A phenylalanine on one helix of the target, a bacterial YgjP-like metallopeptidase domain-containing protein, marks a site where leucines and tyrosines lie among polar and charged side chains. The design facing it is a helical minibinder of 64 residues. Nothing here comes from a binding experiment: structures and effects alike are predictions.

Target sequence: MKPRPFSPLRYLSGYPQSTLDQVQRLIDDDRLGRYLQKRYPDRHEIKTDKALYDYVSELKQSYLRNAPPLSKVLYQNKLDVIQNALGLHTAISRVQGGRLKAKQEIRIASTFKDCAPEFLEMIVVHELAHFKESDHNRAFYQLCCHMLPDYHQIEFDLRLYLTYRSLADSPTRNDV

Starting binder sequence: MSEEEVTRLYFEYKKELAELDKMLDILAGHGKAYKKVWKEFVELGMDYRIIRVLYHIYQDEKKQ

Computed backbone of the complex, before any changes:
């Protein structure tokens, strides 16, 4: 049995074939990179775990004031962006006669250290919404869009960005 | 693939491109018809997010 070939459109799995065909056409016509540069020309300055913690805390204060406190926020190498869509959220909650202290960790893939500010905002919003909704249900996305009205478009454009990088990218670390 | 199959795929592809170009022109030139055209794109089975990408590319290239 042959191994499954690595798909350059793997960041768009689950989208209709018509969408994948259009993205492939943008790649073939050399238009994907120009779109991304025009729409997302900037890079954010939130480069350390401390800066990320402060950034996430400010957003949490603005939208989720009554949610449990953050215990840890950090960038994490080798975090699977596809698996958790664009981040990792770990919640530890127990109920014991009354309310138990909840611990909330937010881990952001290191991919987001060097990206447009809109992509960082979107992934942080995604992780913060998990304070209220554990599943990716309707209420989860309504909360995401409340915090970031253009959430769904930015999330799609991130998948285009990851696709574009995978076509031109060479890993900077060598595990050989 | 037969020559007949290649010819059919070419015309189907070309037809889709022409219809998309017409819908992008409507979006660019007639903002008040925007919601109706978005619904038509969705009914063609295109995700609205890729339609927005194509719209922005069309707008940027029209300025050139």

The binder lays its second helix along the site, with R49, I50 and V53 gathered around that phenylalanine, target F156. Each mutant is made from and compared with the baseline, the best design so far.

The first mutant is I50T/E61Q. Binder I50 rests against target T19, Q22 and F156, while E61, farther along the second helix, forms a salt bridge with target R31. The mutant is a much poorer predicted binder and cannot be placed reliably on the target. Threonine offers less nonpolar surface and glutamine lacks the negative charge, so either mutation could be responsible.

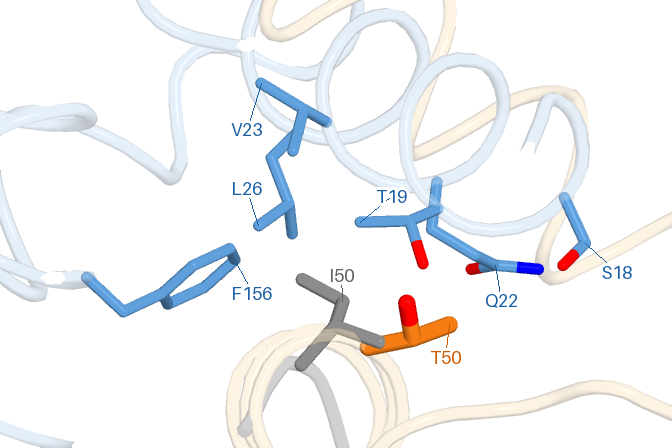
I50T laid onto the baseline's pose near target T19, Q22 and F156, with the old side chain gray, the new one orange and target residues blue. These views use one predicted model apiece and draw its polar contacts as dashes; a bond that most other predictions lack is treated as absent in the text.

H56W/I57V changes neighbors on the same helix: H56 touches target Y35 and R39, and I57 touches target L26 and Y35. Predicted binding is about the same, and the baseline stays. Tryptophan adds contact with target K38, which also gains a salt bridge from binder D60, but the shorter valine no longer reaches L26. These gains and losses may cancel.

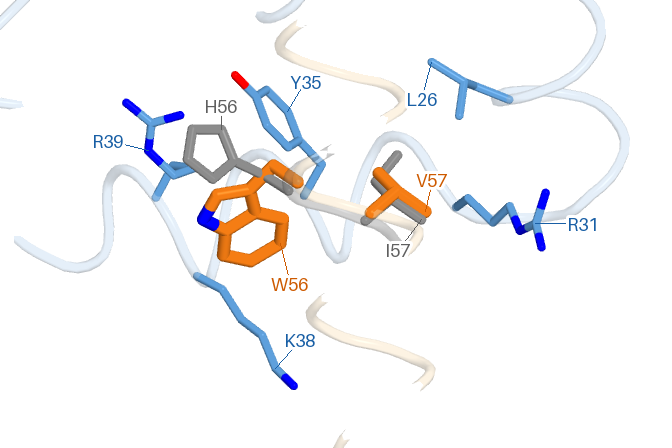
H56W/I57V beside target L26, R31, Y35, K38 and R39.

In L17M/E61Y, a first-helix leucine with no steady target contact changes together with the glutamate that pairs with target R31. The result is a poorer predicted binder, with no dependable pose. Tyrosine cannot replace the charge pair, a plausible cause, although methionine might also disturb the binder's own packing.

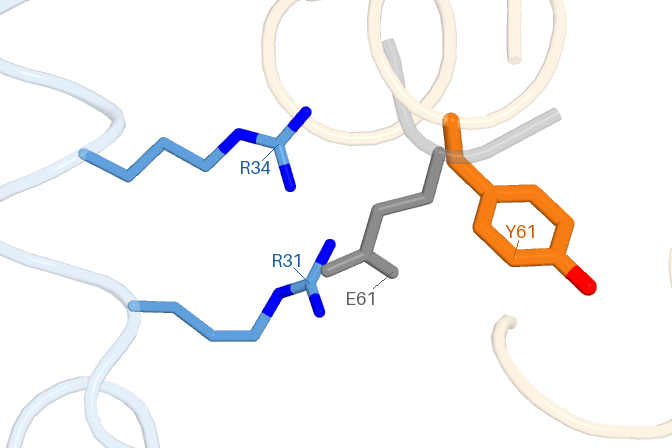
E61Y near target R31 and R34.

Next comes V53Y/H56T. Binder V53 nestles against target Y35, F156 and L160, and H56 lies a turn away on Y35 and R39. This pair makes a much poorer predicted binder, whose position on the target is uncertain. Tyrosine may be too large for the space valine fills, though shortening residue 56 could contribute.

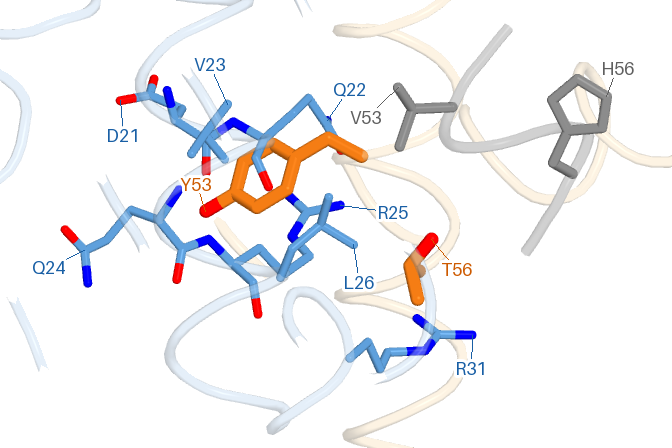
V53Y/H56T superimposed on the baseline's pose, with target residues including Q22, V23, L26 and R31.

R49H/V53I lengthens that valine by one carbon and replaces a well-connected arginine. Binder R49 hydrogen-bonds to target Y15, has a backbone hydrogen bond with Q153, and lies against both as well as H152 and F156. The mutant is a poorer predicted binder, and no clear binding geometry emerges. Histidine probably lacks the reach of arginine, and even isoleucine may crowd position 53.

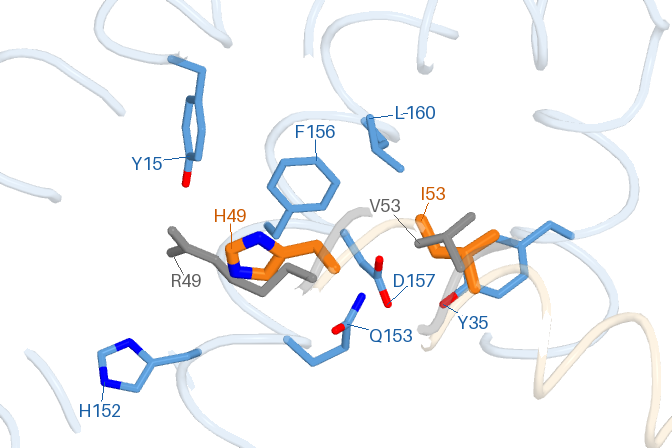
R49H/V53I among target Y15, Y35, H152, Q153, F156 and L160.

With L54V/D60R, the binder exchanges a leucine touching target Q22 and L26 and an aspartate touching target K38. It becomes a much poorer predicted binder. There is no trustworthy pose to inspect, but valine may fall short of the leucine's partners, and arginine would bring positive charge close to target K38 and R39.

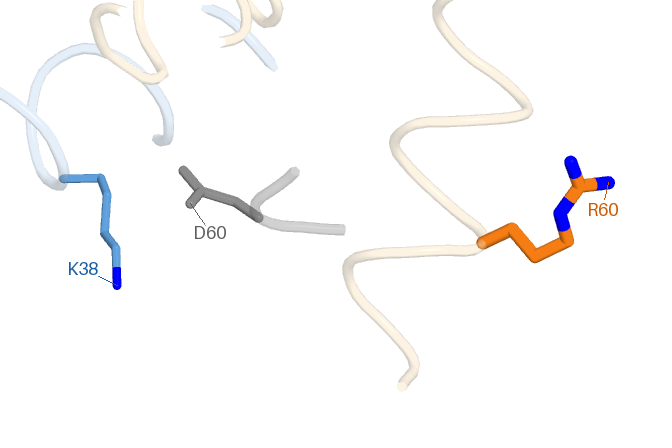
D60R laid onto the baseline's pose beside target K38.

I50Y/H56I puts an aromatic ring where isoleucine meets target T19, Q22 and F156, and a branched chain where histidine meets target Y35 and R39. A poorer predicted binder results, with its contacts unresolved. Since both a smaller and a larger replacement for I50 have accompanied losses, the fit there may be tight, although neither mutation is tested alone.

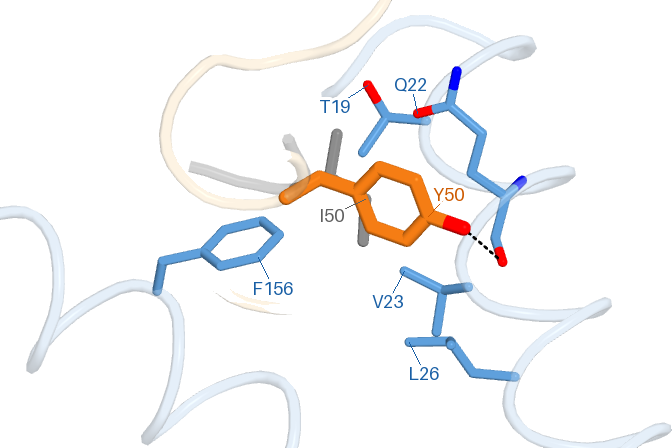
I50Y with target T19, Q22, V23, L26 and F156.

H30Y/I57V alters a binder loop residue that has no regular target contact and trims the isoleucine lying on target L26 and Y35. This mutant is a much better predicted binder and becomes the baseline, carrying both mutations forward. V57 touches target R31 and Y35, while Y30 finds no steady partner.

Elsewhere, binder Y34 and W38 now meet target R138, and W38 also meets Y141. Binder Y13, G45 and M46 let go of target R25, S18 and Q22, respectively. Because I57V brings no gain alongside H56W, the loop mutation may be helping the binder settle differently, but its effect is not isolated.

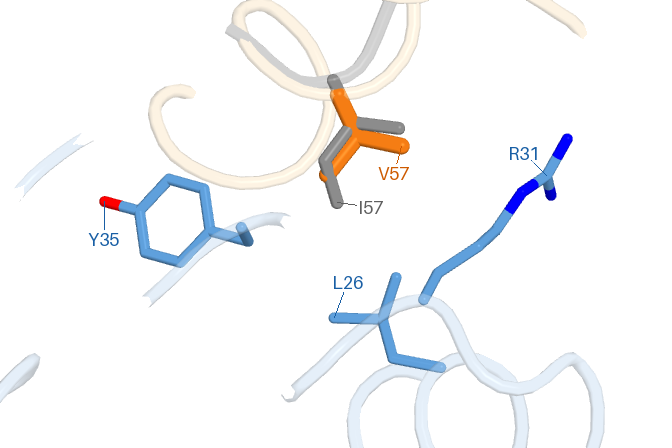
I57V next to target L26, R31 and Y35.

On this baseline, R52L/E61I makes two charged positions nonpolar. Binder R52 pairs with target D150 and leans on Q153, and E61 pairs with target R31. The combination is a much poorer predicted binder that lacks a well-defined pose. The loss of one or both salt bridges is the likely cost.

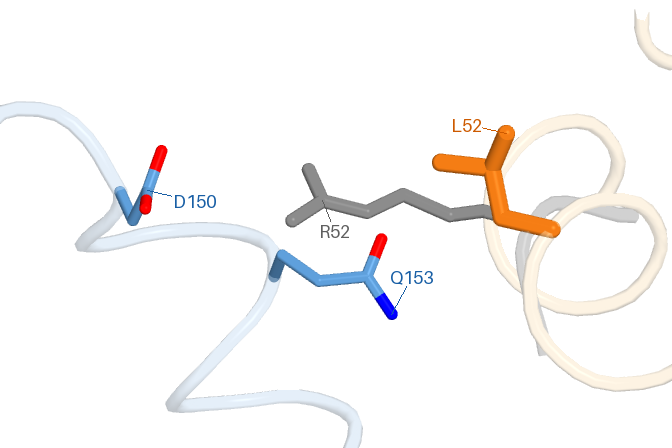
R52L near target D150 and Q153.

I50L/H56E swaps the isoleucine on target T19, Q22 and F156 for its isomer. It also replaces H56, which now hydrogen-bonds to target R39 besides touching it and Y35. The outcome is a much poorer predicted binder. L50 keeps the old partners and adds target V23, while E56 retains only Y35. Binder L44 and G45 gain backbone hydrogen bonds around target S18, but Y34 and W38 leave the target's R138 and Y141 patch, which may outweigh those gains.

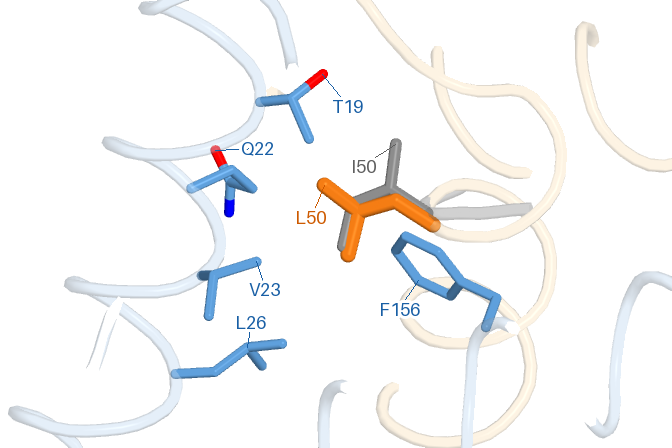
I50L among target T19, Q22, V23, L26 and F156.

V6A/H56E makes the same substitution beside target Y35 and R39, this time with a mutation at a first-helix valine that has no stable target contact. It too is a much poorer predicted binder. A6 remains unengaged, and E56 touches Y35 and even forms a salt bridge with R39. However, the pose shifts: binder G45 and D60 gain bonds to target S18 and K38, while the contacts with target R138 and Y141 disappear again. H56E is the shared suspect, and an attractive local charge pair need not improve the whole interface.

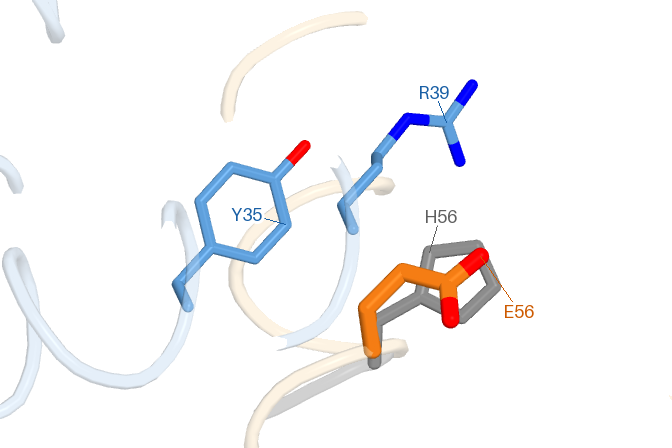
H56E beside target Y35 and R39.

L24F/R49H involves both binder helices. L24, on the first, touches target R138. R49 holds its network around target Y15, H152, Q153 and F156, now with a salt bridge to E155. Together the mutations give a much poorer predicted binder with no reliable placement. A second loss involving R49H suggests that the long, charged arginine matters, though phenylalanine could also crowd position 24.

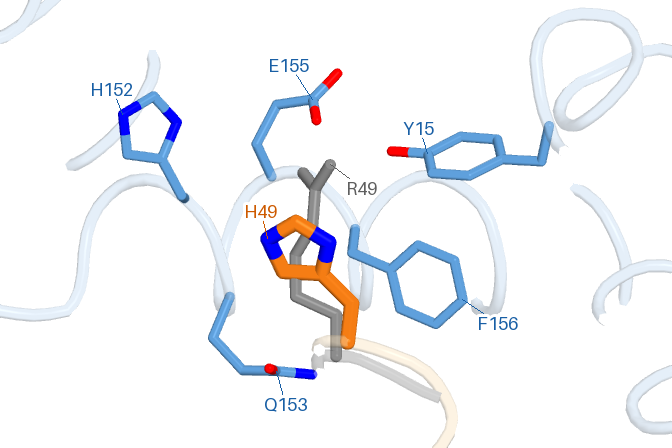
R49H with target Y15, H152, Q153, E155 and F156.

V42T/D47A changes two second-helix residues, neither in steady contact with the target in the current baseline. The mutant is a much better predicted binder, and both mutations join the baseline. T42 and A47 make no lasting target contacts either. Binder D21 gains a backbone hydrogen bond with target R138, while binder Y34, R49 and H56 lose their links to target R138, E155 and Y35, respectively. These contacts do not explain the improvement. Alanine favors helices more than aspartate does, so an effect on the binder's own structure is one possibility.

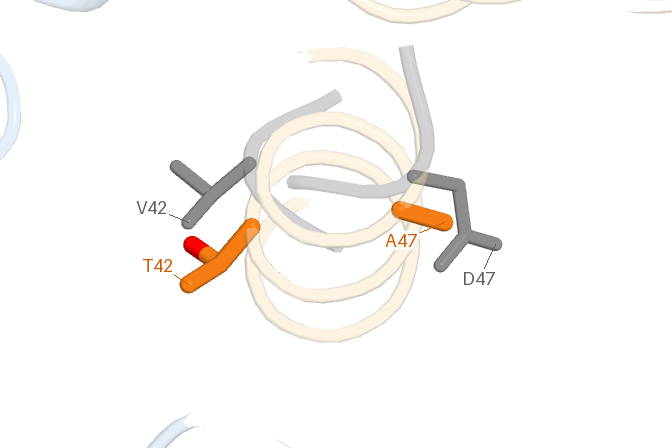
V42T/D47A, with no target residue near enough to be drawn.

H56L/V57I replaces the histidine now resting on target R39 and restores isoleucine where valine meets target R31 and Y35. As a predicted binder it is comparable to the baseline, and it is not adopted. L56 touches Y35 as well as R39, and I57 adds target L26 to the valine's partners. The extra packing seems to bring little benefit here.

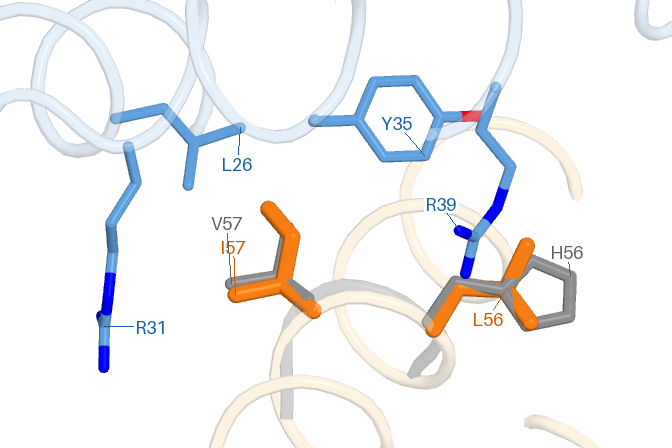
H56L/V57I against target L26, R31, Y35 and R39.

In D21Q/V53W, the first-helix aspartate being replaced holds target R138 through a salt bridge and a backbone hydrogen bond, and the valine sits on target Y35, F156 and L160. This is a much poorer predicted binder. Q21 only grazes R138. W53 keeps the valine's partners and spreads onto target Q22, V23, L26 and L32, but binder R49 loses its hydrogen bond to Y15, I50 loses Q22 and L54 loses L26. The large ring probably displaces its neighbors, and the missing charge at position 21 may add to the cost.

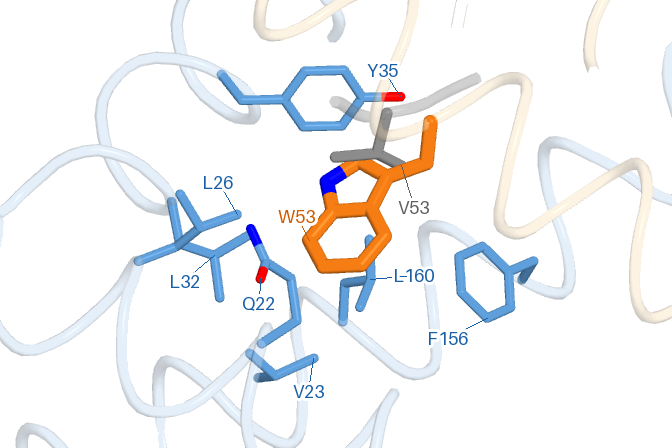
V53W surrounded by target Q22, V23, L26, L32, Y35, F156 and L160.

Y58Q/D60W acts near the binder's C terminus, where Y58 just brushes target R31 and D60 touches target K38 and pairs with R39. Predicted binding is essentially unchanged, so the baseline stands. Q58 has no steady partner, while W60 lies across target Y35, K38 and R39. Binder V53, H56 and V57 lose target L160, R39 and R31, respectively, and binder R52 comes near the like charge of R39. The ring's broad surface may offset these drawbacks and the lost salt bridge.

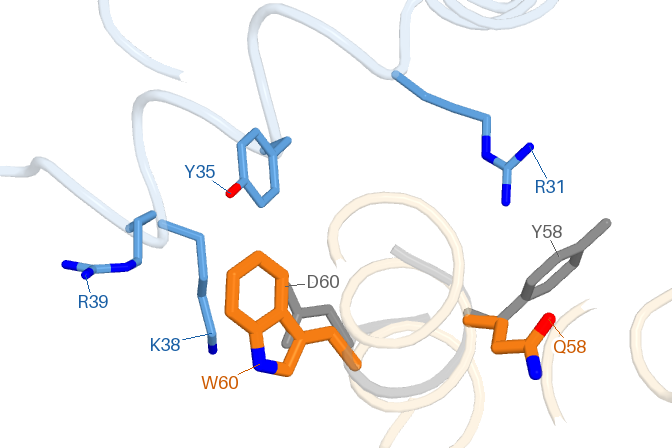
Y58Q/D60W near target R31, Y35, K38 and R39.

Y34W/R52F enlarges a tyrosine that skims target R138 and replaces the arginine that pairs with target D150 and touches Q153. The mutant is a similar predicted binder and is not carried forward. W34 settles against R138, and F52 against target R39 and Q153, while binder H56 and D60 lose their hold on R39. Aromatic packing may compensate, so the salt bridge to D150 appears dispensable in this setting.

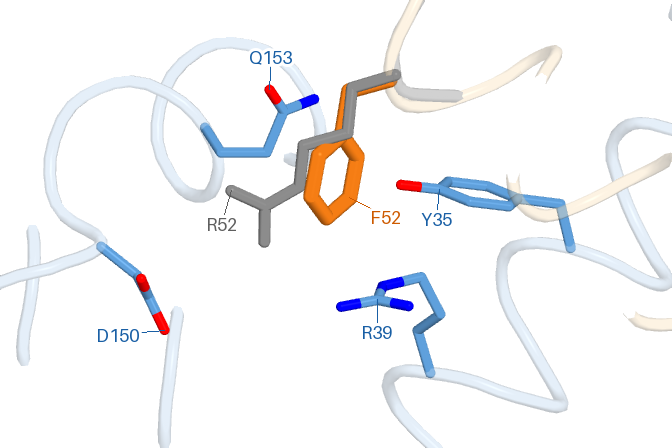
R52F with target Y35, R39, D150 and Q153.

The best design overall is H30Y/V42T/D47A/I57V, a much better predicted binder than the start, with a confidently modelled interface.

Final binder sequence: MSEEEVTRLYFEYKKELAELDKMLDILAGYGKAYKKVWKEFTELGMAYRIIRVLYHVYQDEKKQ

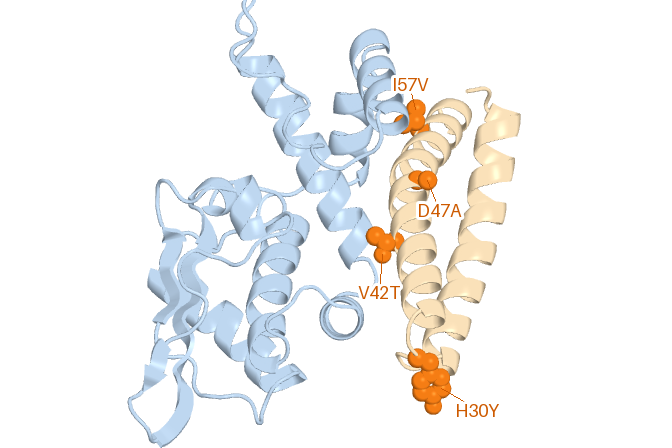
The whole final complex, with the target pale blue, the binder pale orange and the side chains that differ from the start as orange spheres.

For this target, the predictions favor a helix presenting moderately sized aliphatic side chains: binder I50 and V53 against target F156, and L54 against target L26. Around them, they favor a long arginine at binder position 49 reaching target Y15 and Q153, and a glutamate at 61 facing target R31. The best design also surrounds target R138 with the acidic D21 and D25 and the hydrophobic L24 and W38. All mutations come in pairs, so these individual preferences are inferences.

There is more freedom along the target's Y35, K38 and R39 edge. In the combinations tried, binder position 56 accepts tryptophan or leucine, 57 valine or isoleucine, 60 tryptophan and 52 phenylalanine. The predictions argue against bulky rings at 50 and 53, histidine at 49, glutamate at 56, arginine at 60 and removal of the charge at 61, and even conservative swaps at 50, 53 and 54 accompany losses. They also favor looking beyond the contact surface, since both large gains include mutations at positions with no steady contact with the target.